# Nanobody mutations at a cyanobacterial phosphoglycerate mutase interface

Target, phosphoglycerate mutase from Cyanophyceae: MGQTVWIARHGIRLDFVNPAWLKTAERFYDSPLSVDGFKQAQALGRYLKGKEVVHIFCSPFLRTVQTAHCIAEILDLQVKVESGLSEFLFPLWLPPGAEEFSIEKLAVLFPRIDQKYTSFVRAKYPEITLQQIRERAGNTADNLVKHFSETILIVGHEASVVGAVQGLVNQVPSLNASKLCCLFKVVQSDLEWNLENHDYTPNPEGDSSHLPLTYYRNHLKRRLQTIWD

Starting nanobody (VHH): DVQLVESGGGLVQPGGSLRLSCAASGFTLSDYAMGWFRQAPGKEREFIGAIAWFSDYIFYAISEKGRFTISRDNSKNTLYLQMNSLRPEDTAVYYCAKENFTPGSDYVGFDYWGQGTLVTVSS

Predicted structure:
């Protein structure tokens, strides 16, 4: 019996297409999806319809919860919020406390959240190297497949998606998860996990890279200075 | 073309001091988080500390607090590591590192490294 694990990055972030949002946001490191990010999540949900997904897991960050929740609405499923899928907790980009969340507060906004689910892995601030987040996400993916035998969807961030794949698949030399809402398929066969040659990404018409990098970083700089100065 | 060139390594006696330099080219050093790492023979690469891209804030590994100081000179596009009270255990190749930040990325941390400079602490 072979298990299928779908692993996706969240959709286009609002702060990437409208950095002015950073000026007033309380949790400026916890960007929601853009309008085009929501369209990507809906397209991914339609693509996954009929793929027999039974469980959806996501990072507690707002953009990943929103992505997962859009998919869950189309698939008529609940969403399990898993701390082990959190973003890279790097101190020169994210402040202490960025990893904290209230499942109760999220469930007010997102009715499909399964409040009975408890994370297998606790993300701990700070993380300094990519290896740390990749190991955390890999351990998380391993725990999920040990406890859930049905087809699952994991929704994470660029580094946690790579880590989840690497935790399951032996000898993956290199992965590119830079596309928003990119999707990987990992399949167990003969007790081994294999990454299928899968190249699906929902329509990227809302490309987040059209704004200059300097403009985005200048808005982010002002917010980070208020925390570390 | 991005380049990081470490220098200032060499042989030093225990208790001595040494200042390492990392000359950056192809980018403005102060626009990125920059860090220092080291790798002793037969060991994994170890984090020393990093300087922020948004201010002069410096985050140090707990084990190196008080002996090592990170600084930069933006006019020379150069990062420094001042090492004091050196011990034989500080013998390692020392690397400077630049954060890798690209459009569309969530942020990937320190991905670009110099070739390193050897520091040997022995009597």
């Amino acid at each position: 019996m072979g298990q299928t694990v779908w692993i996706a990055r969240h959709g286009i972030r609002l702060d990437f297409v409208n950095p002015a949002w950073l000026k007033t946001a309380e949790r400026f490191y916890d960007s929601p999806l853009s309008v085009d990010g929501f369209k990507q999540a809906q397209a991914l949900g339609r693509y996954l319809k009929g793929k027999e997904v039974v469980h959806i897991f996501c990072s507690p960050f707002l953009r990943t919860v929103q992505t997962a929740h859009c998919i869950a609405e189309i698939l008529d499923l609940q969403v399990k919020v898993e701390s082990g899928l959190s973003e890279f907790l790097f101190p020169l980009w994210l402040p202490p406390g960025a990893e904290e969340f209230s499942i109760e507060k999220l469930a007010v906004l997102f009715p499909r959240i399964d409040q009975k689910y408890t994370s297998f892995v606790r993300a701990k601030y700070p993380e300094i190297t990519l290896q740390q987040i990749r190991e955390r996400a890999g351990n998380t993916a391993d725990n999920l497949v040990k406890h859930f035998s049905e087809t699952i969807l994991i929704v994470g961030h660029e580094a946690s998606v790579v880590g989840a794949v690497q935790g399951l698949v032996n000898q993956v030399p290199s992965l590119n998860a830079s596309k928003l809402c990119c999707l990987f398929k990992v399949v167990q066969s003969d007790l081994e996990w294999n990454l299928e040659n899968h190249d699906y990404t929902p329509n990227p018409e809302g490309d987040s890279s059209h704004l200059p990098l300097t403009y985005y970083r200048n808005h982010l700089k002002r917010r980070l200075q208020t925390i570390w100065d | 073309d991005v380049q990081l060139v470490e220098s200032g390594g060499g042989l030093v006696q225990p208790g001595g001091s040494l200042r390492l330099s990392c000359a950056a080219s192809g980018f403005t050093l102060s626009d990125y988080a920059m860090g220092w790492f080291r790798q002793a023979p037969g060991k994994e690469r170890e984090f020393i500390g990093a300087i922020a891209w948004f201010s002069d804030y410096i985050f140090y590994a707990i084990s190196e607090k008080g002996r090592f100081t990170i600084s930069r000179d933006n006019s020379k596009n150069t990062l420094y590591l001042q090492m004091n009270s050196l011990r034989p255990e500080d013998t390692a190749v020392y690397y400077c590192a630049k954060e890798n930040f690209t459009p569309g990325s969530d942020y990937v941390g320190f991905d670009y490294w110099g070739q390193g400079t050897l520091v040997t602490v022995s009597s």

The nanobody's CDR2 sat between a target loop carrying Leu92 and Trp93 and a mostly helical stretch from Arg217 to Trp228. CDR3 reached past target Leu213 and Tyr216 into a charged pocket lined by Arg9, Arg13, Glu87 and Glu158. Numbering is sequential along each chain and follows no antibody scheme.

All structures and binding effects here were computed, not measured. Each variant was compared with the template, meaning the best design at that point.

## CDR2 and the target's Leu92 loop

Trp53→Pro + Ser55→Met + Phe59→Ser scored far below the starting template. Binder Trp53 had hydrogen-bonded to the backbone of target Leu92 and rested against Trp93 and the helix, while binder Phe59 had covered target Pro91, Pro126 and Ile128. Binder Ser55 had been peripheral. The variant could not be placed reliably, so its contacts are unknown, but removing two aromatic rings plausibly cost much of the buried surface.

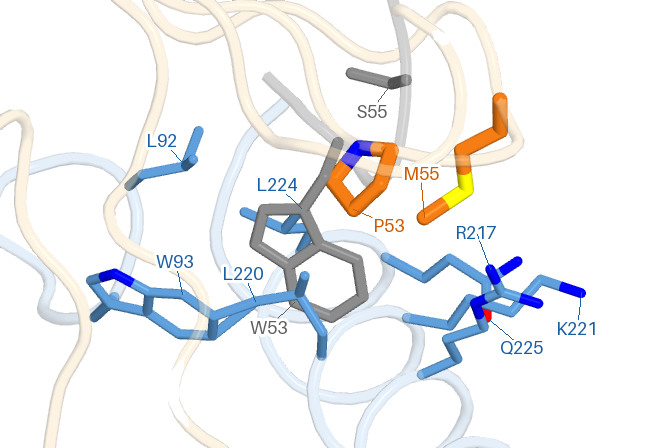
Trp53→Pro and Ser55→Met near target Leu92, Trp93, Arg217 and Leu224, with old side chains gray, new ones orange and target residues blue. These views use one predicted model apiece and draw its polar contacts as dashes; the text counts only contacts that most of the models share.

Ala52→Leu + Phe54→Tyr + Gly104→Tyr was disfavored by the calculation. Binder Leu52 met target Leu92 and Trp228, and binder Tyr54 added hydrogen bonds to target Trp228 and the Pro91 backbone. In CDR3, however, Tyr104 lost the backbone hydrogen bond that glycine had made to target Arg9, and binder Asp106 lost some contact with target Glu158. A bulky ring may have displaced the loop, though its effect was not isolated.

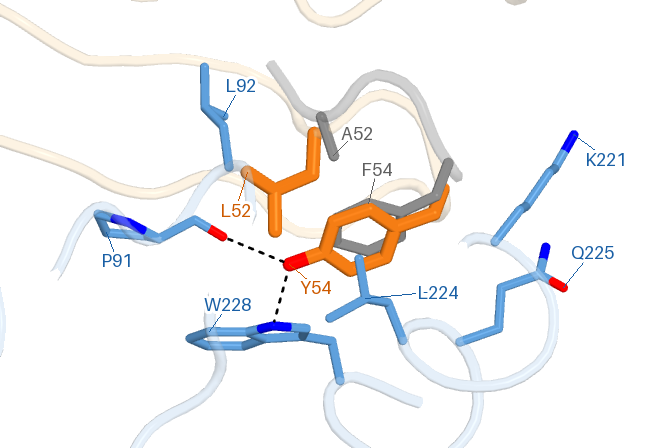
Phe54→Tyr and Ala52→Leu with target Pro91, Leu92, Gln225 and Trp228.

For Trp53→Tyr + Tyr57→Arg + Ser105→Asp, predicted affinity was lower. The smaller ring at binder position 53 kept target Trp93 and Arg217 but lost Leu220, Lys221, Leu224 and the Leu92 hydrogen bond. Binder Asp105 replaced a hydrogen bond to target Glu158 with a probably repulsive pairing of acids. A new salt bridge from binder Arg57 to target Asp229 apparently did not compensate.

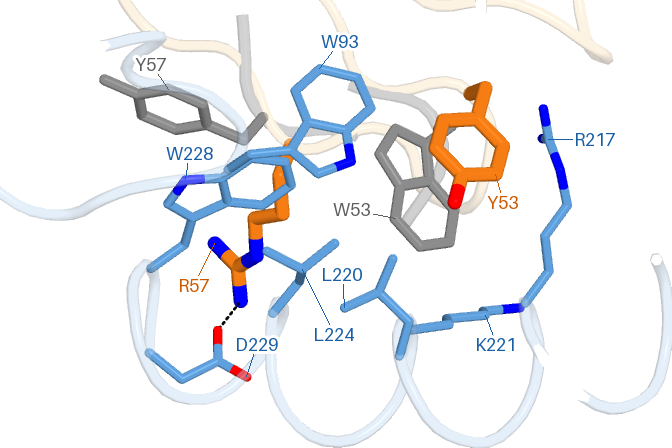
Trp53→Tyr and Tyr57→Arg with target Trp93, Arg217, Trp228 and Asp229.

## CDR3 and the charged pocket

Ser105→Arg + Val108→Pro scored about level with the template. Binder Arg105 formed a salt bridge with target Glu158 in place of serine's hydrogen bond. Binder Pro108 leaned on target Trp93, whereas valine had only grazed Phe88. The chemistry looked complementary, but the pair brought no clear gain and was not kept.

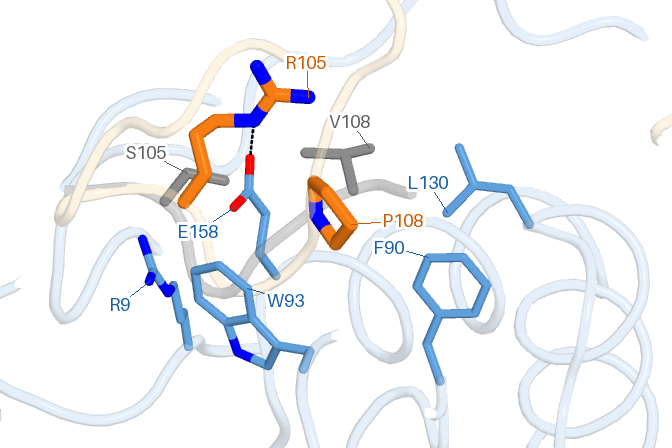
Ser105→Arg and Val108→Pro with target Phe90, Trp93 and Glu158.

Pro103→Leu + Asp106→Arg + Asp111→Val left predicted affinity essentially unchanged. Binder Leu103 reached target Phe16, Leu213 and Tyr216, a hydrophobic patch that proline had missed. Binder Arg106 gave up aspartate's salt bridges to target Arg9 and Arg13, but also removed a negative charge beside Glu87 and Glu158. Binder Val111 only brushed target Leu130. Gains and losses may have cancelled, and the starting design remained the template.

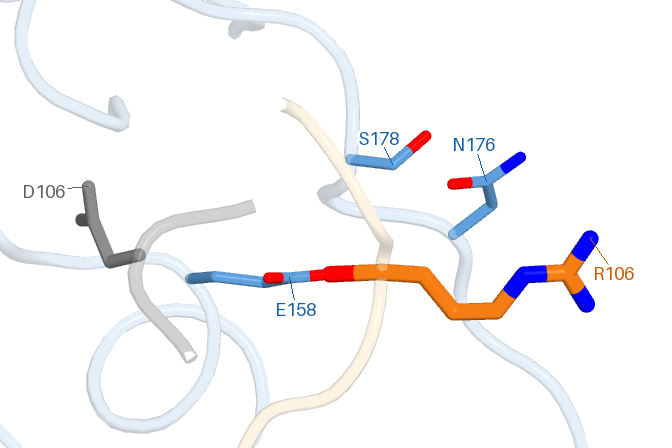
Asp106→Arg near target Glu158, Asn176 and Ser178, with the old binder laid onto the new pose.

## The rim around target Leu92 and Trp228

Phe54→Tyr scored above the template and was carried forward. The ring kept its place against target Leu92, Lys221, Leu224, Gln225 and Trp228, and hydrogen bonds appeared to the Leu92 backbone and to Trp228. The added hydroxyl probably satisfied polar groups at the edge of this site without sacrificing packing. That also suggests the earlier variant containing binder Tyr54 suffered from Leu52, Tyr104 or both.

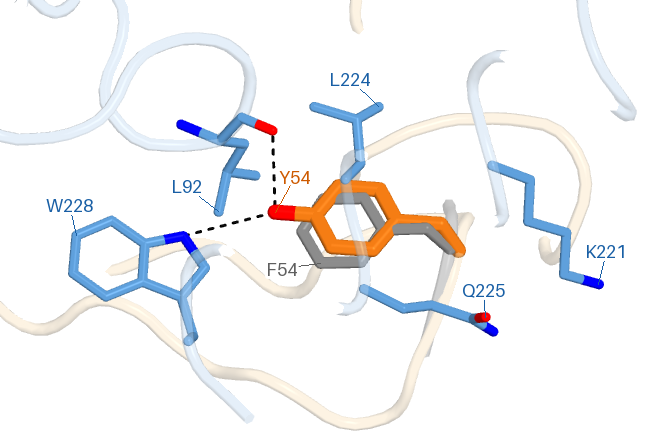
Phe54→Tyr among target Leu92, Lys221, Leu224, Gln225 and Trp228.

Ala33→Asp + Tyr57→Phe was favored by the calculation, and both mutations joined the template. In CDR1, alanine had hardly reached target Leu92, whereas Asp33 lay against it and hydrogen-bonded to target Trp93, whose indole NH suits a carboxylate partner. Binder Phe57 retained tyrosine's contacts with target Leu92 and Trp228, so that hydroxyl seemed dispensable. The new hydrogen bond is a plausible source of the gain, but neither mutation was tested alone.

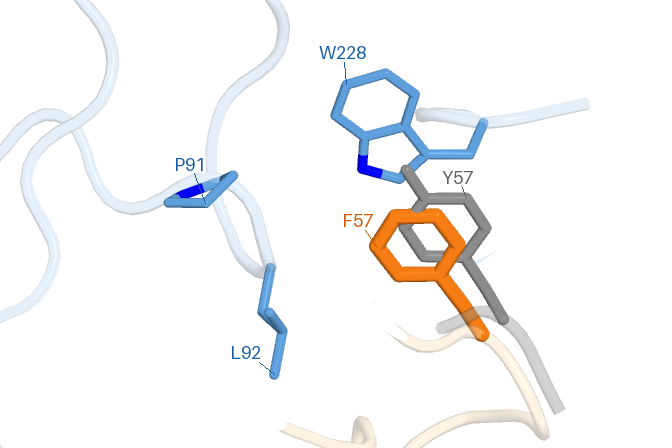
Tyr57→Phe beside target Pro91, Leu92 and Trp228.

## The flank near target Phe88

Asp31→Leu + Tyr107→Thr + Gly109→Arg scored below the updated template. Binder position 31 kept its hydrogen bond to target Arg217, which ran through the binder backbone. Binder Thr107 gained a hydrogen bond to target Glu158 but lost tyrosine's contact with Phe88, and binder Arg109 settled against target Leu130. Losing the aromatic contact, along with looser packing of binder Asp106 against target Glu158, may have outweighed the additions.

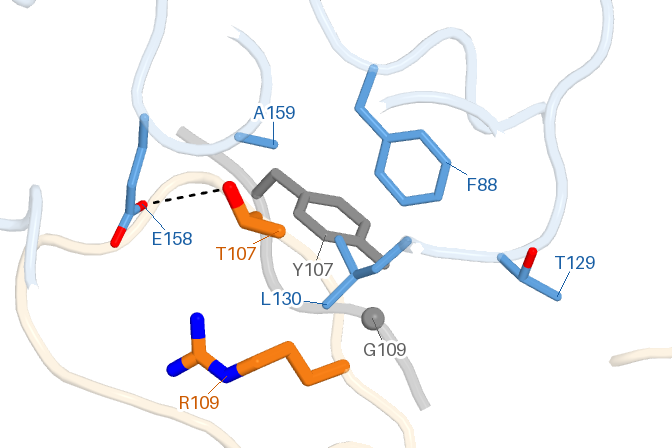
Tyr107→Thr and Gly109→Arg with target Phe88, Leu130, Glu158 and Ala159.

## Along the target's Arg217 helix

With Tyr54→Glu + Phe57→Ile, predicted affinity was much lower. Binder Glu54 kept only a faint contact with target Lys221, losing tyrosine's packing and hydrogen bonds. Binder Ile57 lay against target Lys221 and Gln225 instead of Leu92 and Trp228, and the bond from binder Asp33 to target Trp93 disappeared. A nearby lysine was apparently not enough to make an acid suit this site.

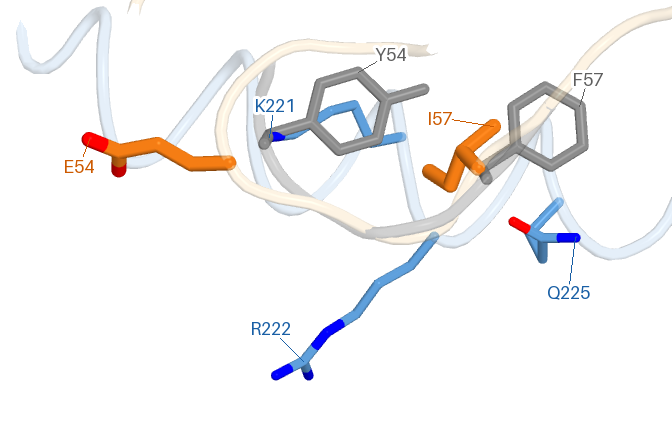
Tyr54→Glu and Phe57→Ile near target Lys221, Arg222 and Gln225, with the old binder laid onto the new pose.

Tyr54→Glu + Phe101→Leu was strongly disfavored. Binder Glu54 had no stable partner, and binder Leu101 touched target Leu213 and Arg217 but lost Trp93 and Leu220. New salt bridges from binder Asp33 and Glu99 to the helix did not rescue the variant. Glutamate at binder position 54 was the common suspect in these two large drops, although each variant also removed another ring.

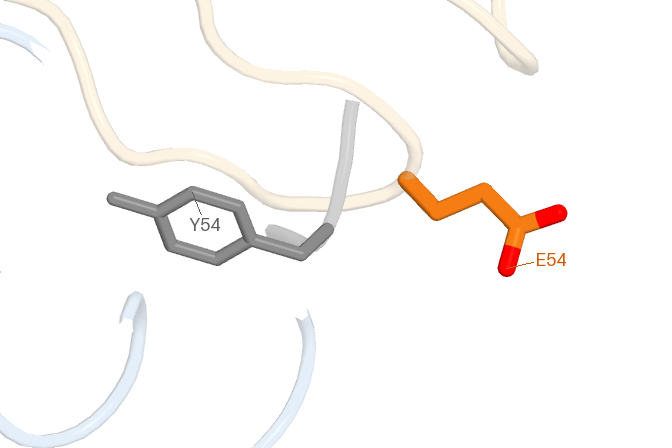
Tyr54→Glu with the old binder laid onto the new pose and no target residue close enough to draw.

Phe101→Trp + Pro103→Tyr + Gly109→Tyr scored on a par with the template and was not retained. Binder Trp101 kept target Trp93 and Arg217 while trading Leu220 for Leu213 and Tyr216. Binder Tyr103 hydrogen-bonded to the backbone of target Phe16, and binder Tyr109 rested on target Leu130. The contacts do not explain why these additions brought no gain.

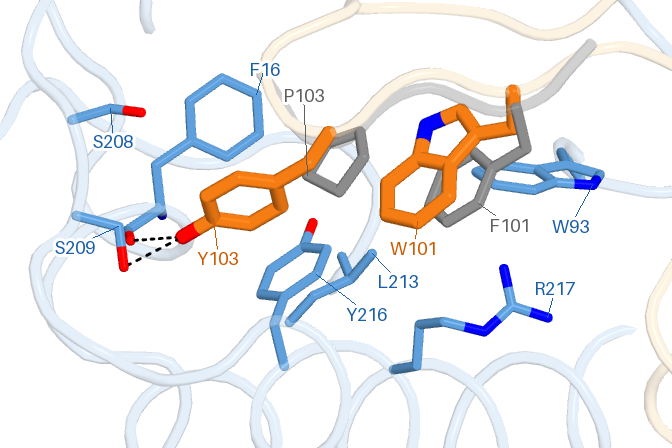
Phe101→Trp and Pro103→Tyr with target Phe16, Trp93, Leu213 and Tyr216.

Asp31→Trp + Glu99→Val scored far below the template. Locally, little seemed amiss: binder Trp31 kept the backbone bond to target Arg217 and added packing there, while binder position 99 made only marginal contact before and after. In CDR2, however, Trp53 lost target Leu224, and binder Tyr54 lost its packing with target Leu92 and its bond to Gln225. The damage may therefore have been indirect, through a shift in how the loops sat.

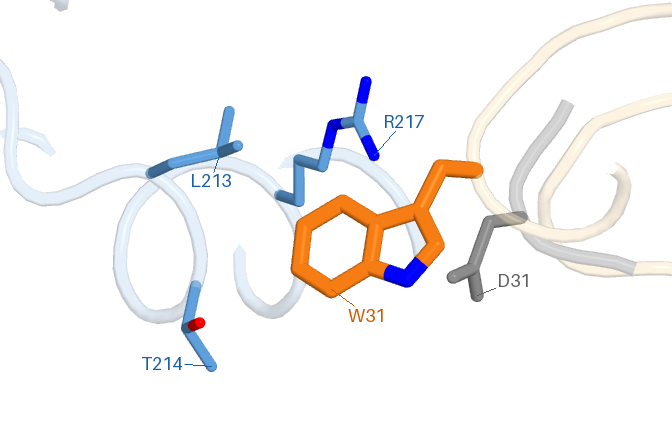
Asp31→Trp beside target Leu213, Thr214 and Arg217.

## CDR3 and CDR2 at either end of the helix

For Phe101→Trp + Pro103→Leu + Ser105→Arg, predicted affinity was higher, and this variant became the template. Binder Trp101 lay against target Trp93, Leu213 and Tyr216. Binder Leu103 exchanged proline's contact with target Leu213 for Phe16, Leu211 and Tyr216, while binder Arg105 formed a salt bridge with target Glu158 and touched Ser178.

Each mutation had already appeared in a variant that scored level. Broader hydrophobic coverage and charge pairing may have added up here, or the earlier companion mutations may have masked a benefit. None can be credited individually.

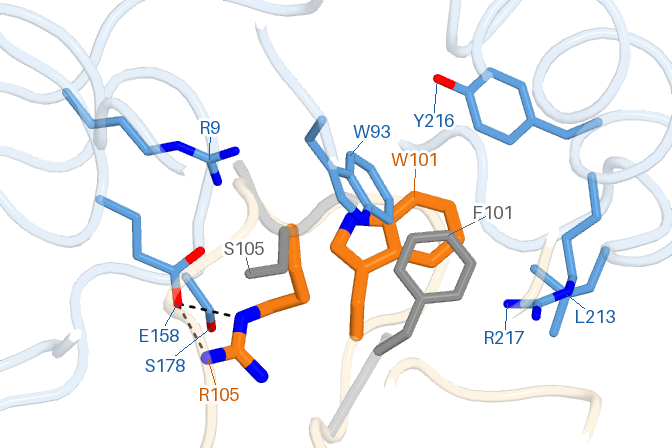
Phe101→Trp and Ser105→Arg with target Trp93, Glu158, Ser178, Leu213 and Tyr216.

Tyr54→Asn was heavily disfavored by the calculation. Asparagine contacted only target Lys221, giving up Leu92, Leu224 and Gln225. Because this was a lone, uncharged substitution, it suggests that the glutamate variants suffered from more than charge. Binder position 54 appeared to need a large ring spanning the gap between the target's loop and helix.

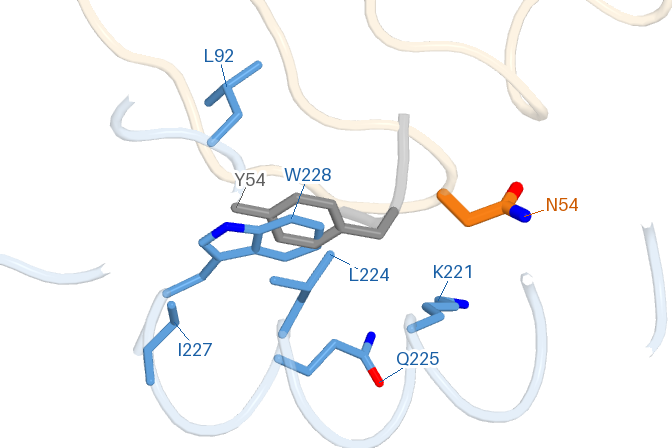
Tyr54→Asn among target Leu92, Lys221, Leu224 and Gln225.

Leu103→Ile + Gly104→Arg scored below the template. The beta-branched Ile103 of the binder kept target Tyr216 and picked up Leu213, but lost Phe16 and Leu211. Binder Arg104 hydrogen-bonded to target Ser208 and gave up the backbone bond to Arg9. Both replacements tried for this glycine lost that bond in lower-scoring variants, which hints that the loop needed a small, flexible residue, though neither was tested alone.

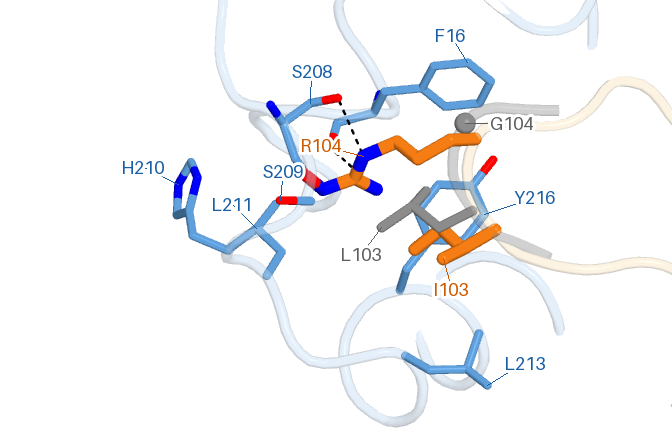
Gly104→Arg and Leu103→Ile with target Phe16, Ser208, Leu211, Leu213 and Tyr216.

## The interface as a whole

The best design carried Ala33→Asp + Phe54→Tyr + Tyr57→Phe + Phe101→Trp + Pro103→Leu + Ser105→Arg. It scored far above the start, and its interface was predicted with confidence.

Final nanobody: DVQLVESGGGLVQPGGSLRLSCAASGFTLSDYDMGWFRQAPGKEREFIGAIAWYSDFIFYAISEKGRFTISRDNSKNTLYLQMNSLRPEDTAVYYCAKENWTLGRDYVGFDYWGQGTLVTVSS

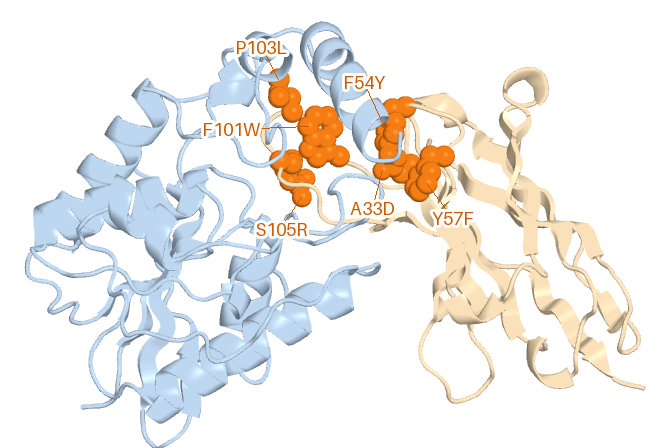
The final complex, with the target pale blue, the binder pale orange and side chains that differ from the start as orange spheres.

The predictions favored an aromatic CDR2. The clearest evidence was at binder position 54, where tyrosine bridged target Leu92 and the helix and added a hydrogen bond to the loop's backbone. Combined mutations also supported keeping binder Trp53 and rings at 57 and 59, with Asp33 as an acceptor for target Trp93.

In CDR3, the favored combination placed Trp101 and Leu103 on the hydrophobic patch around target Tyr216, and a positive side chain at 105 beside target Glu158. It retained binder Gly104 next to target Arg9 and binder Tyr107 against target Phe88. Binder Asp106 paired with the pocket's arginines, although one variant replaced it without a net penalty.

The calculations argued against small or acidic residues at binder position 54. With less certainty, they also disfavored shrinking the other interface rings, adding bulk at 104, placing an acid at 105, and combining tryptophan at 31 with valine at 99.